User: My target is a bacterial PemK/MazF family toxin from a type II toxin-antitoxin system: MAAPAFGTIILVPFPFTDQSAARQRPAVVVSSSAYHRARQDLILMPVTSQLRVNAFGDLLVQDWQAARLLMPSAVKPVLATLAQSLVIKPLGALSPRDQAALKALIPQLLG

My starting design is an 84-residue minibinder: SLLAEVQGHLAEIRRLLRQVREEGASPELIEAIRSRKAELVRAFERMVAAQGGVSAESDRNDEIHAQILYIDHLLELLEEAAAQ

Backbone model:
């Protein structure tokens, strides 16, 4: 089964281990298709309902309803990995403009 | 309280899901889960709205949000299976 694409929202075990399957958090896939073809994991950034003013690196999800989130949300500037085999089902995807904003943000977080 | 209401809905949905595991999915059980999930979402939205944006509760909110998304995922699977 193909890995979920950049911008896809999935549920992940918190704190990103398979031993915590009973506690899950929404996260967005930030790894590229080239990464997925070459590796066995995904790189993710968590989604939160905590909307903070002037928090460097937070990305407000403009189109959260289109992404099938339940409430206004932001993507946190925290990276984690998850084995591709642990993905159960994609739950939604960021809109094109939110994906573009995320792509513009990533080089600002990683240097 | 609104939190107690949310937690009560979560507990009832967990009970209904256990019943599905024990007895199999039925249209009645699927509808009961769907109906209770709708109540849970409304209660959660009211709870978050009442908080105003107080960051001290955001971890709890994110955990509940994820539980609702997971329940939504399970409900989709049950509905797909029933449509076969």

What is the site like?

Advisor: The target's strands offer hydrophobic Leu11, Pro26, Ile88 and Leu91 alongside Gln24 and positively charged Arg23, Arg25 and Lys89. Its loops add Thr48 through Leu51, plus Leu69, Leu70 and Met71. All structures and binding outcomes here are predicted, and none is measured.

User: What would you expect from Phe44→Ile, Ser55→Gly and Ala66→Leu in the binder?

Advisor: Expect weaker binding, likely. Position 44 is in helix 2, and the others are in helix 3. Neither the start nor this variant docks convincingly, so contacts cannot explain the drop.

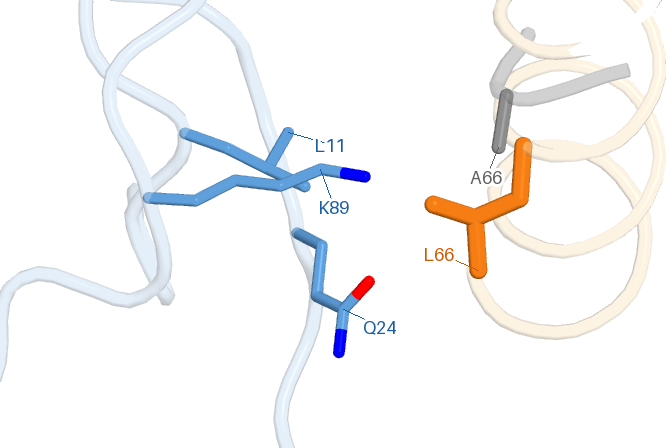
Ala66→Leu, with the old binder overlaid on the new pose, showing the old side chain in gray, the new in orange, and target Leu11, Gln24 and Lys89 in blue. Throughout, dashed lines are the polar contacts of just the one model drawn; some don't hold up in repeat predictions, and the text doesn't count them.

User: Is the interaction likely to be reinforced by Phe44→Asp, His65→Arg and Ala66→Lys?

Advisor: No, likely undermined. Adding charges to helices 2 and 3 may disturb packing, though there is no reliable pose to check.

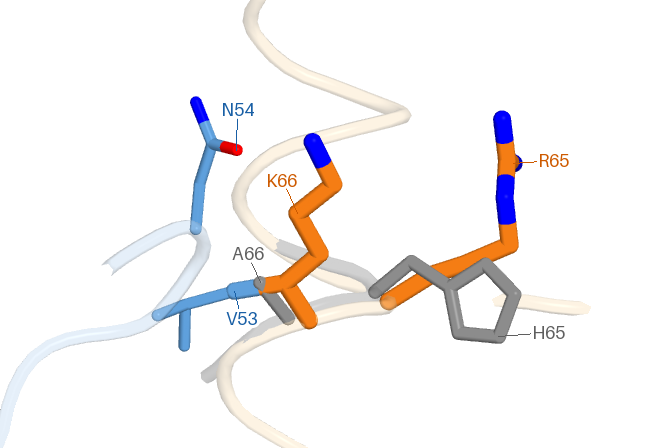
Ala66→Lys and His65→Arg with target Val53 and Asn54, the old binder overlaid on the new pose.

User: Would I regret ordering Asp62→Leu, His65→Glu and His73→Glu?

Advisor: Probably; predicted binding gets worse. Helix 3 trades an acid for a hydrophobe and two histidines for acids, and its placement stays uncertain.

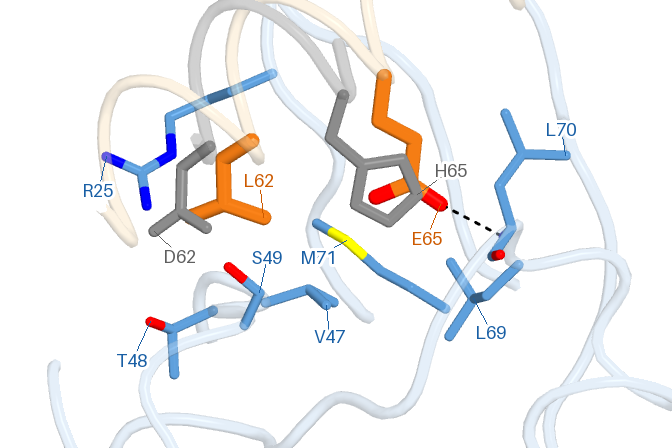
Asp62→Leu and His65→Glu with target Arg25, Thr48, Ser49, Leu70 and Met71.

User: Will the target be bound less tightly after Asp62→Thr, His73→Leu and Glu80→Phe?

Advisor: Yes, less tightly, by prediction. Removing acids from helix 3 may suit a positive site poorly, but no dependable contacts confirm that.

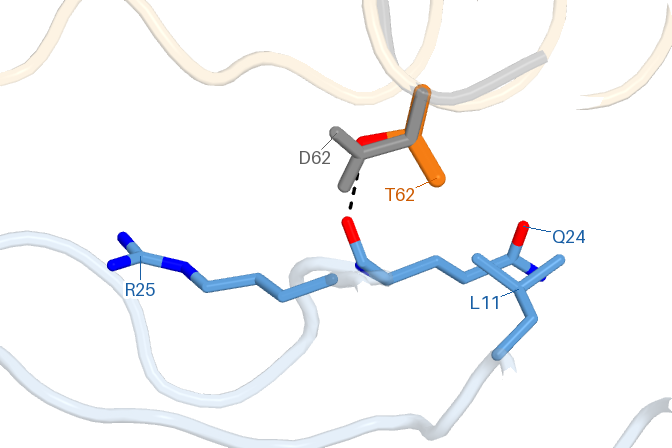
Asp62→Thr with target Leu11, Gln24 and Arg25, the old binder overlaid on the new pose.

User: What would you expect from Ser55→Thr, Leu75→Glu and Glu79→Arg?

Advisor: Expect roughly unchanged binding. Redistributing charge along helix 3 leaves the docking unresolved, and the start remains the working design.

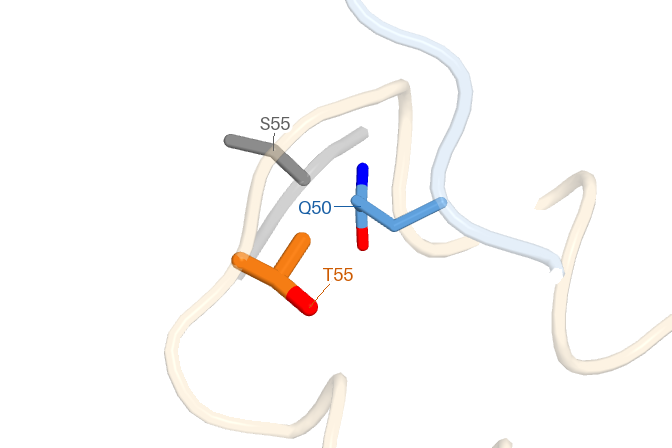
Ser55→Thr with target Gln50.

User: Are His65→Ile, Ala66→Tyr and Asp72→Gln likely to reinforce the interaction?

Advisor: No, it is predicted to stay about as is. Helix 3 gains hydrophobic bulk and loses a charge without finding a definite seat.

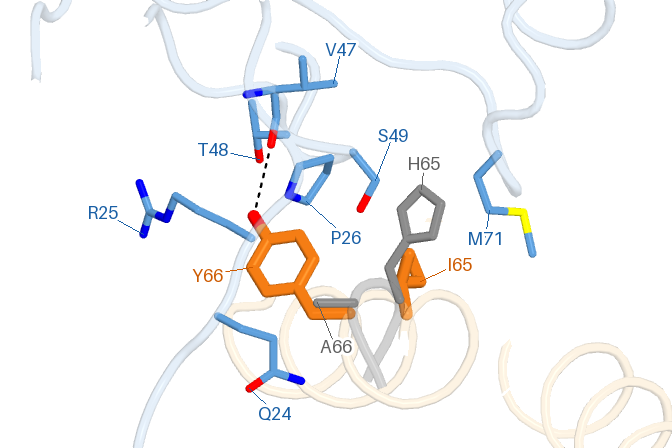
Ala66→Tyr and His65→Ile with target Gln24, Arg25, Pro26 and Met71.

User: Would I regret ordering Ala25→Pro, Glu63→Asp and Glu76→Asp?

Advisor: Not really; modelled binding is about the same. Proline enters a binder loop and two helix 3 acids shorten, still without a trustworthy pose. None is carried forward.

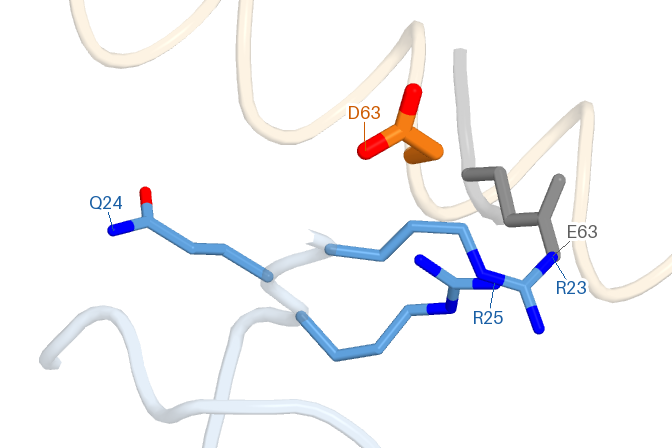
Glu63→Asp with target Arg23, Gln24 and Arg25.

User: Will the target be held less tightly after Phe44→Met, Asp62→Asn and Ala66→Leu?

Advisor: Yes, a looser hold is predicted. The binder loses an aromatic ring and an acid while position 66 grows, but uncertain docking leaves the cause open.

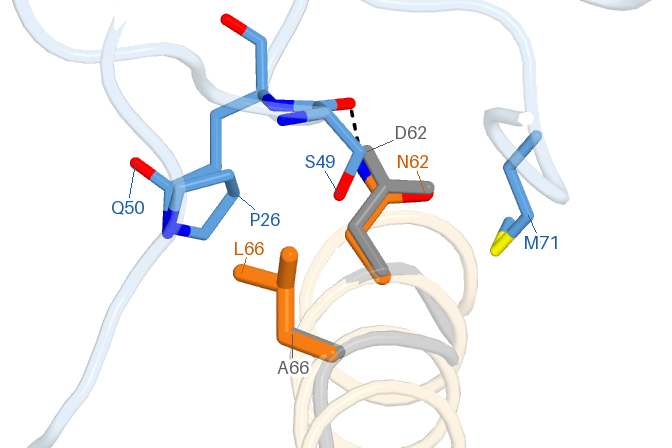
Asp62→Asn and Ala66→Leu with target Pro26, Ser49, Gln50 and Met71, the old binder overlaid on the new pose.

User: What should I expect from Asp59→Tyr, Glu63→Trp and Glu76→Trp?

Advisor: Expect weaker binding, likely. Large aromatics replace three helix 3 acids, perhaps sacrificing attraction to the target's positive residues. No clear interface emerges.

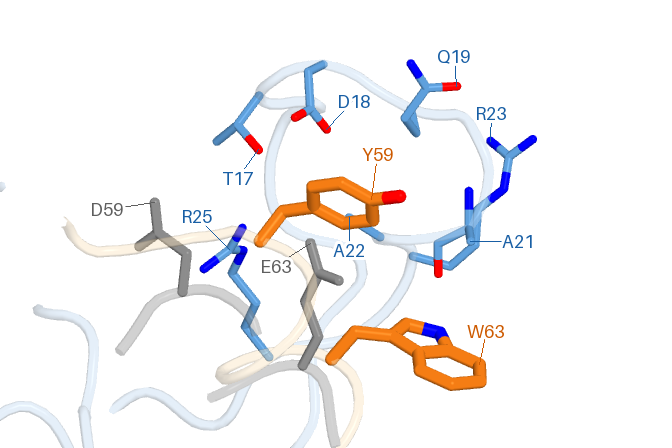
Glu63→Trp and Asp59→Tyr with target Asp18, Gln19, Arg23 and Arg25.

User: Is the interaction likely to be reinforced by Glu45→Gln, Gly53→Val and Glu63→Asp?

Advisor: Yes, greatly reinforced in the prediction, and this becomes the working design. The binder now takes a defined pose. Its Gln45, in helix 2, hydrogen-bonds to the backbone of target Leu70, its loop residue Val53 grazes target Leu51, and its Asp63 forms a salt bridge with target Arg25.

Unlike glutamate, glutamine can donate a hydrogen bond, which may help it engage that backbone. Glu63→Asp also appears in an earlier, neutral trial, so it may depend on its companions. No mutation can take the credit alone.

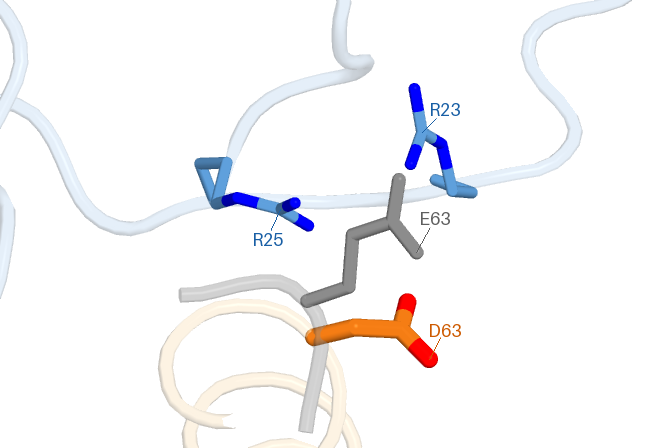
Glu63→Asp with target Arg23 and Arg25.

User: Would I regret adding Asp62→Asn, Asp63→Glu and His65→Leu to that design?

Advisor: Probably; predicted binding gets far worse. In the working design, Asp62 rests against target Arg25 and Thr48 and hydrogen-bonds to Thr48 and Ser49. Binder His65 nestles against target Leu69, Leu70 and Met71, hydrogen-bonding to the Leu70 backbone. The variant has no settled pose, plausibly because asparagine lacks the charge, glutamate alters the salt bridge's reach, and leucine's side chain cannot hydrogen-bond.

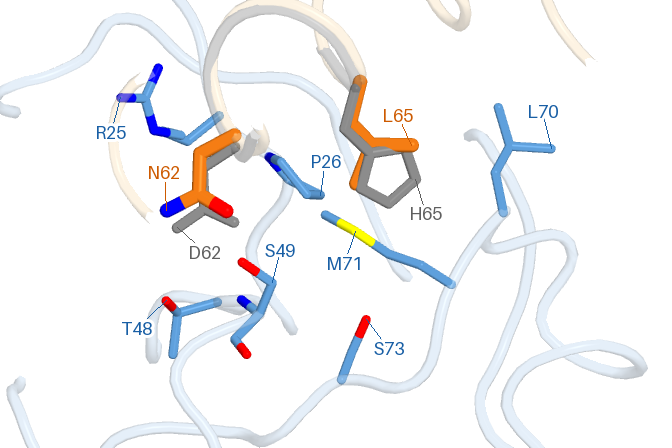
Asp62→Asn and His65→Leu with target Arg25, Thr48, Ser49 and Leu70, the variant overlaid on the earlier pose.

User: Will the target be bound less tightly after Val41→Leu, His65→Met and Tyr70→Trp?

Advisor: Yes, far less tightly, as modelled. Beforehand, Val41 in binder helix 2 meets target Leu70, and Tyr70 in helix 3 lies against target Leu11, Gln24 and Ile88. Afterward, the docking is unreliable. Larger side chains may crowd those patches, and methionine cannot reproduce histidine's hydrogen bond.

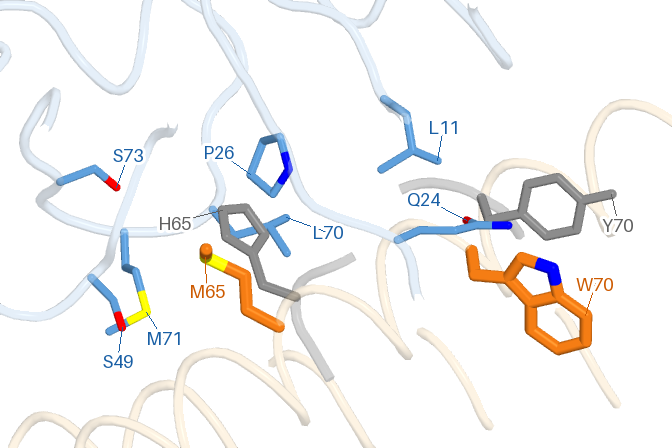
His65→Met and Tyr70→Trp with target Leu11, Gln24, Leu70 and Met71.

User: What would you expect from Asp59→Arg, Asp63→Glu and His65→Leu?

Advisor: Expect much weaker binding. The defined pose disappears again. Binder Asp59 just reaches target Arg25, so arginine there could be repelled. However, the other two mutations also appear in an earlier steep loss and may be enough.

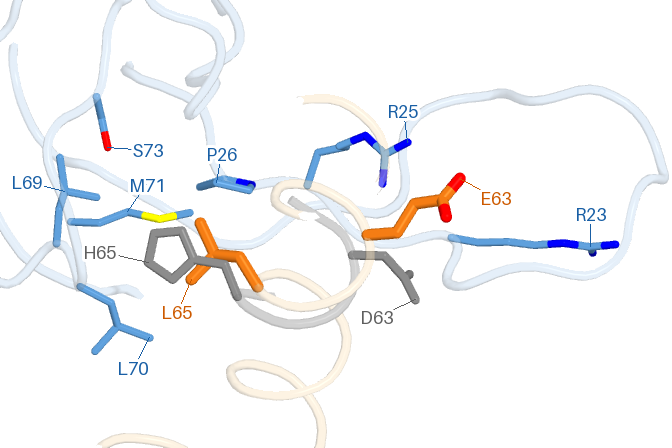
His65→Leu and Asp63→Glu with target Arg23, Arg25, Leu69, Leu70 and Met71.

User: Are Val41→Leu, Gln45→Val and Val54→Tyr likely to reinforce the interaction?

Advisor: No, it is predicted to be severely undermined. Binder Leu41 only brushes target Leu70, and Val45 gives up the backbone hydrogen bond for a faint touch on target Met71. Loop position 54 swaps a marginal contact with target Leu51 for marginal ones with Gln50 and Arg52.

Binder Asp63 gains contact with target Arg23, but binder Phe44, Asn61 and His65 lose their packing against target Leu70, Met71 and Leu69, respectively. That suggests a looser grip on the whole hydrophobic loop.

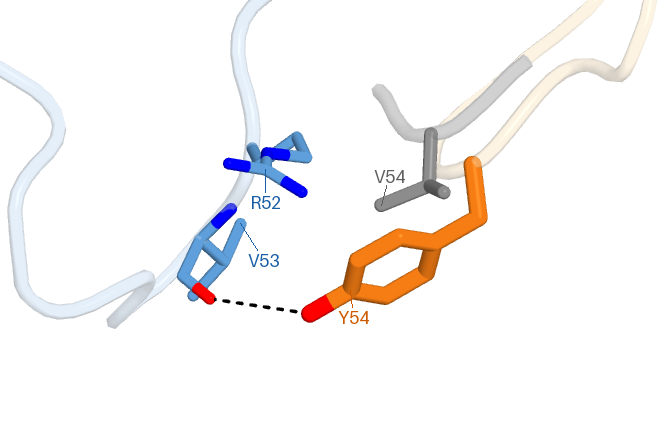
Val54→Tyr with target Arg52 and Val53, the old binder overlaid on the new pose.

User: Would I regret ordering Lys37→Ser, Ala66→Gly and Glu76→Asp?

Advisor: No, predicted binding improves greatly, and all three join the working design. Position 37, in helix 2, has no lasting target contact before or after. Binder Ala66 sits against target Gln24, whereas Gly66 only skims Gln24 and Leu11. Binder Glu76 forms salt bridges with target Arg68 and Lys89, while Asp76 keeps only the latter. Binder Phe44 also loses its packing against target Leu70.

These contacts do not explain the gain. Glycine might let the helix settle closer, or removing lysine might ease repulsion from a positive site.

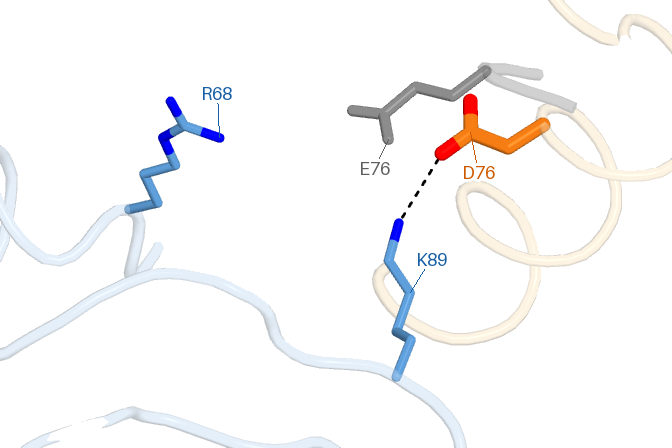
Glu76→Asp with target Arg68 and Lys89.

User: Will the target be bound less tightly after Ser58→Ala, Asp59→Glu and Ala82→Leu?

Advisor: No, more tightly, by prediction, so these are kept. Before and after, binder position 58 makes a backbone hydrogen bond to target Ser49 and leans on Gln50, binder position 59 forms a salt bridge with target Arg25, and position 82 has no persistent target contact. Alanine and glutamate favor helices more than serine and aspartate do, so a steadier helix 3 is one possible reason.

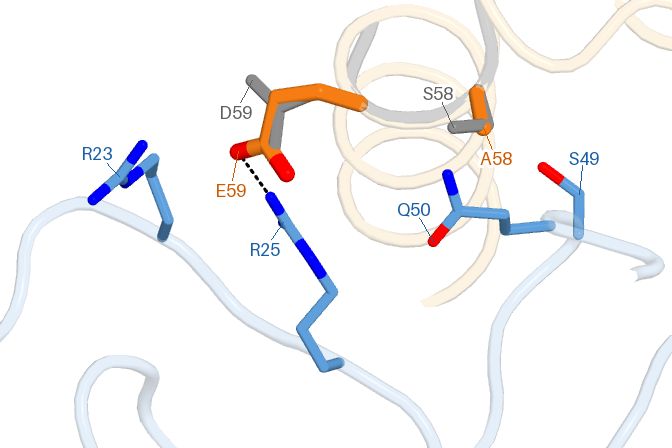
Ser58→Ala and Asp59→Glu with target Arg23, Arg25, Ser49 and Gln50.

User: Which design is best overall?

Advisor: The one from that trial, with a confident interface and far better predicted binding than the start. It carries Ser37, Gln45, Val53, Ala58, Glu59, Asp63, Gly66, Asp76 and Leu82: SLLAEVQGHLAEIRRLLRQVREEGASPELIEAIRSRSAELVRAFQRMVAAQGVVSAEAERNDDIHGQILYIDHLLDLLEEALAQ

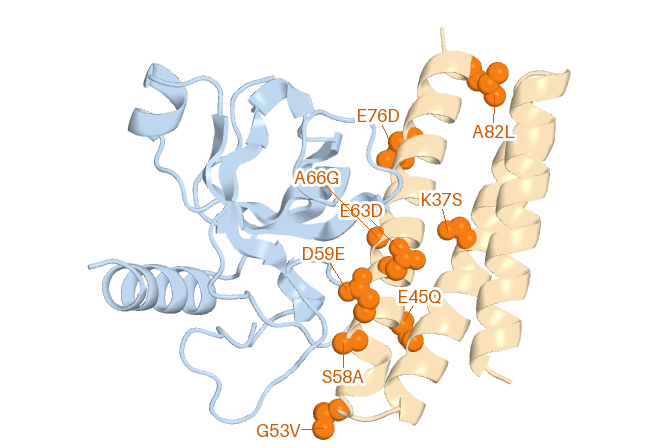
The final complex, with the target pale blue, the binder pale orange, and side chains that differ from the start as orange spheres.

User: What does this target want from a binder?

Advisor: The predictions favor a helix 3 that combines acids with hydrophobic packing. Binder Glu59 and Asp63 pair with target Arg25, Asp76 pairs with target Lys89, and Asp62 hydrogen-bonds to target Thr48 and Ser49. Binder Leu69 covers target Leu11, Pro26 and Leu91, while the rings of binder Tyr70 and His73 meet target Ile88. Small residues appear to suit positions 58 and 66.

Around target Leu70 and Met71, they favor nonpolar packing from binder Val41, Phe44, Val48 and Ile68, with Gln45 and His65 hydrogen-bonding to the target backbone.

They disfavor combinations that remove those hydrogen bonds, strip the acids at 59, 62 or 63, replace Phe44, or enlarge binder residues 41 and 70. Because every trial changes several residues, each single-position preference remains an inference.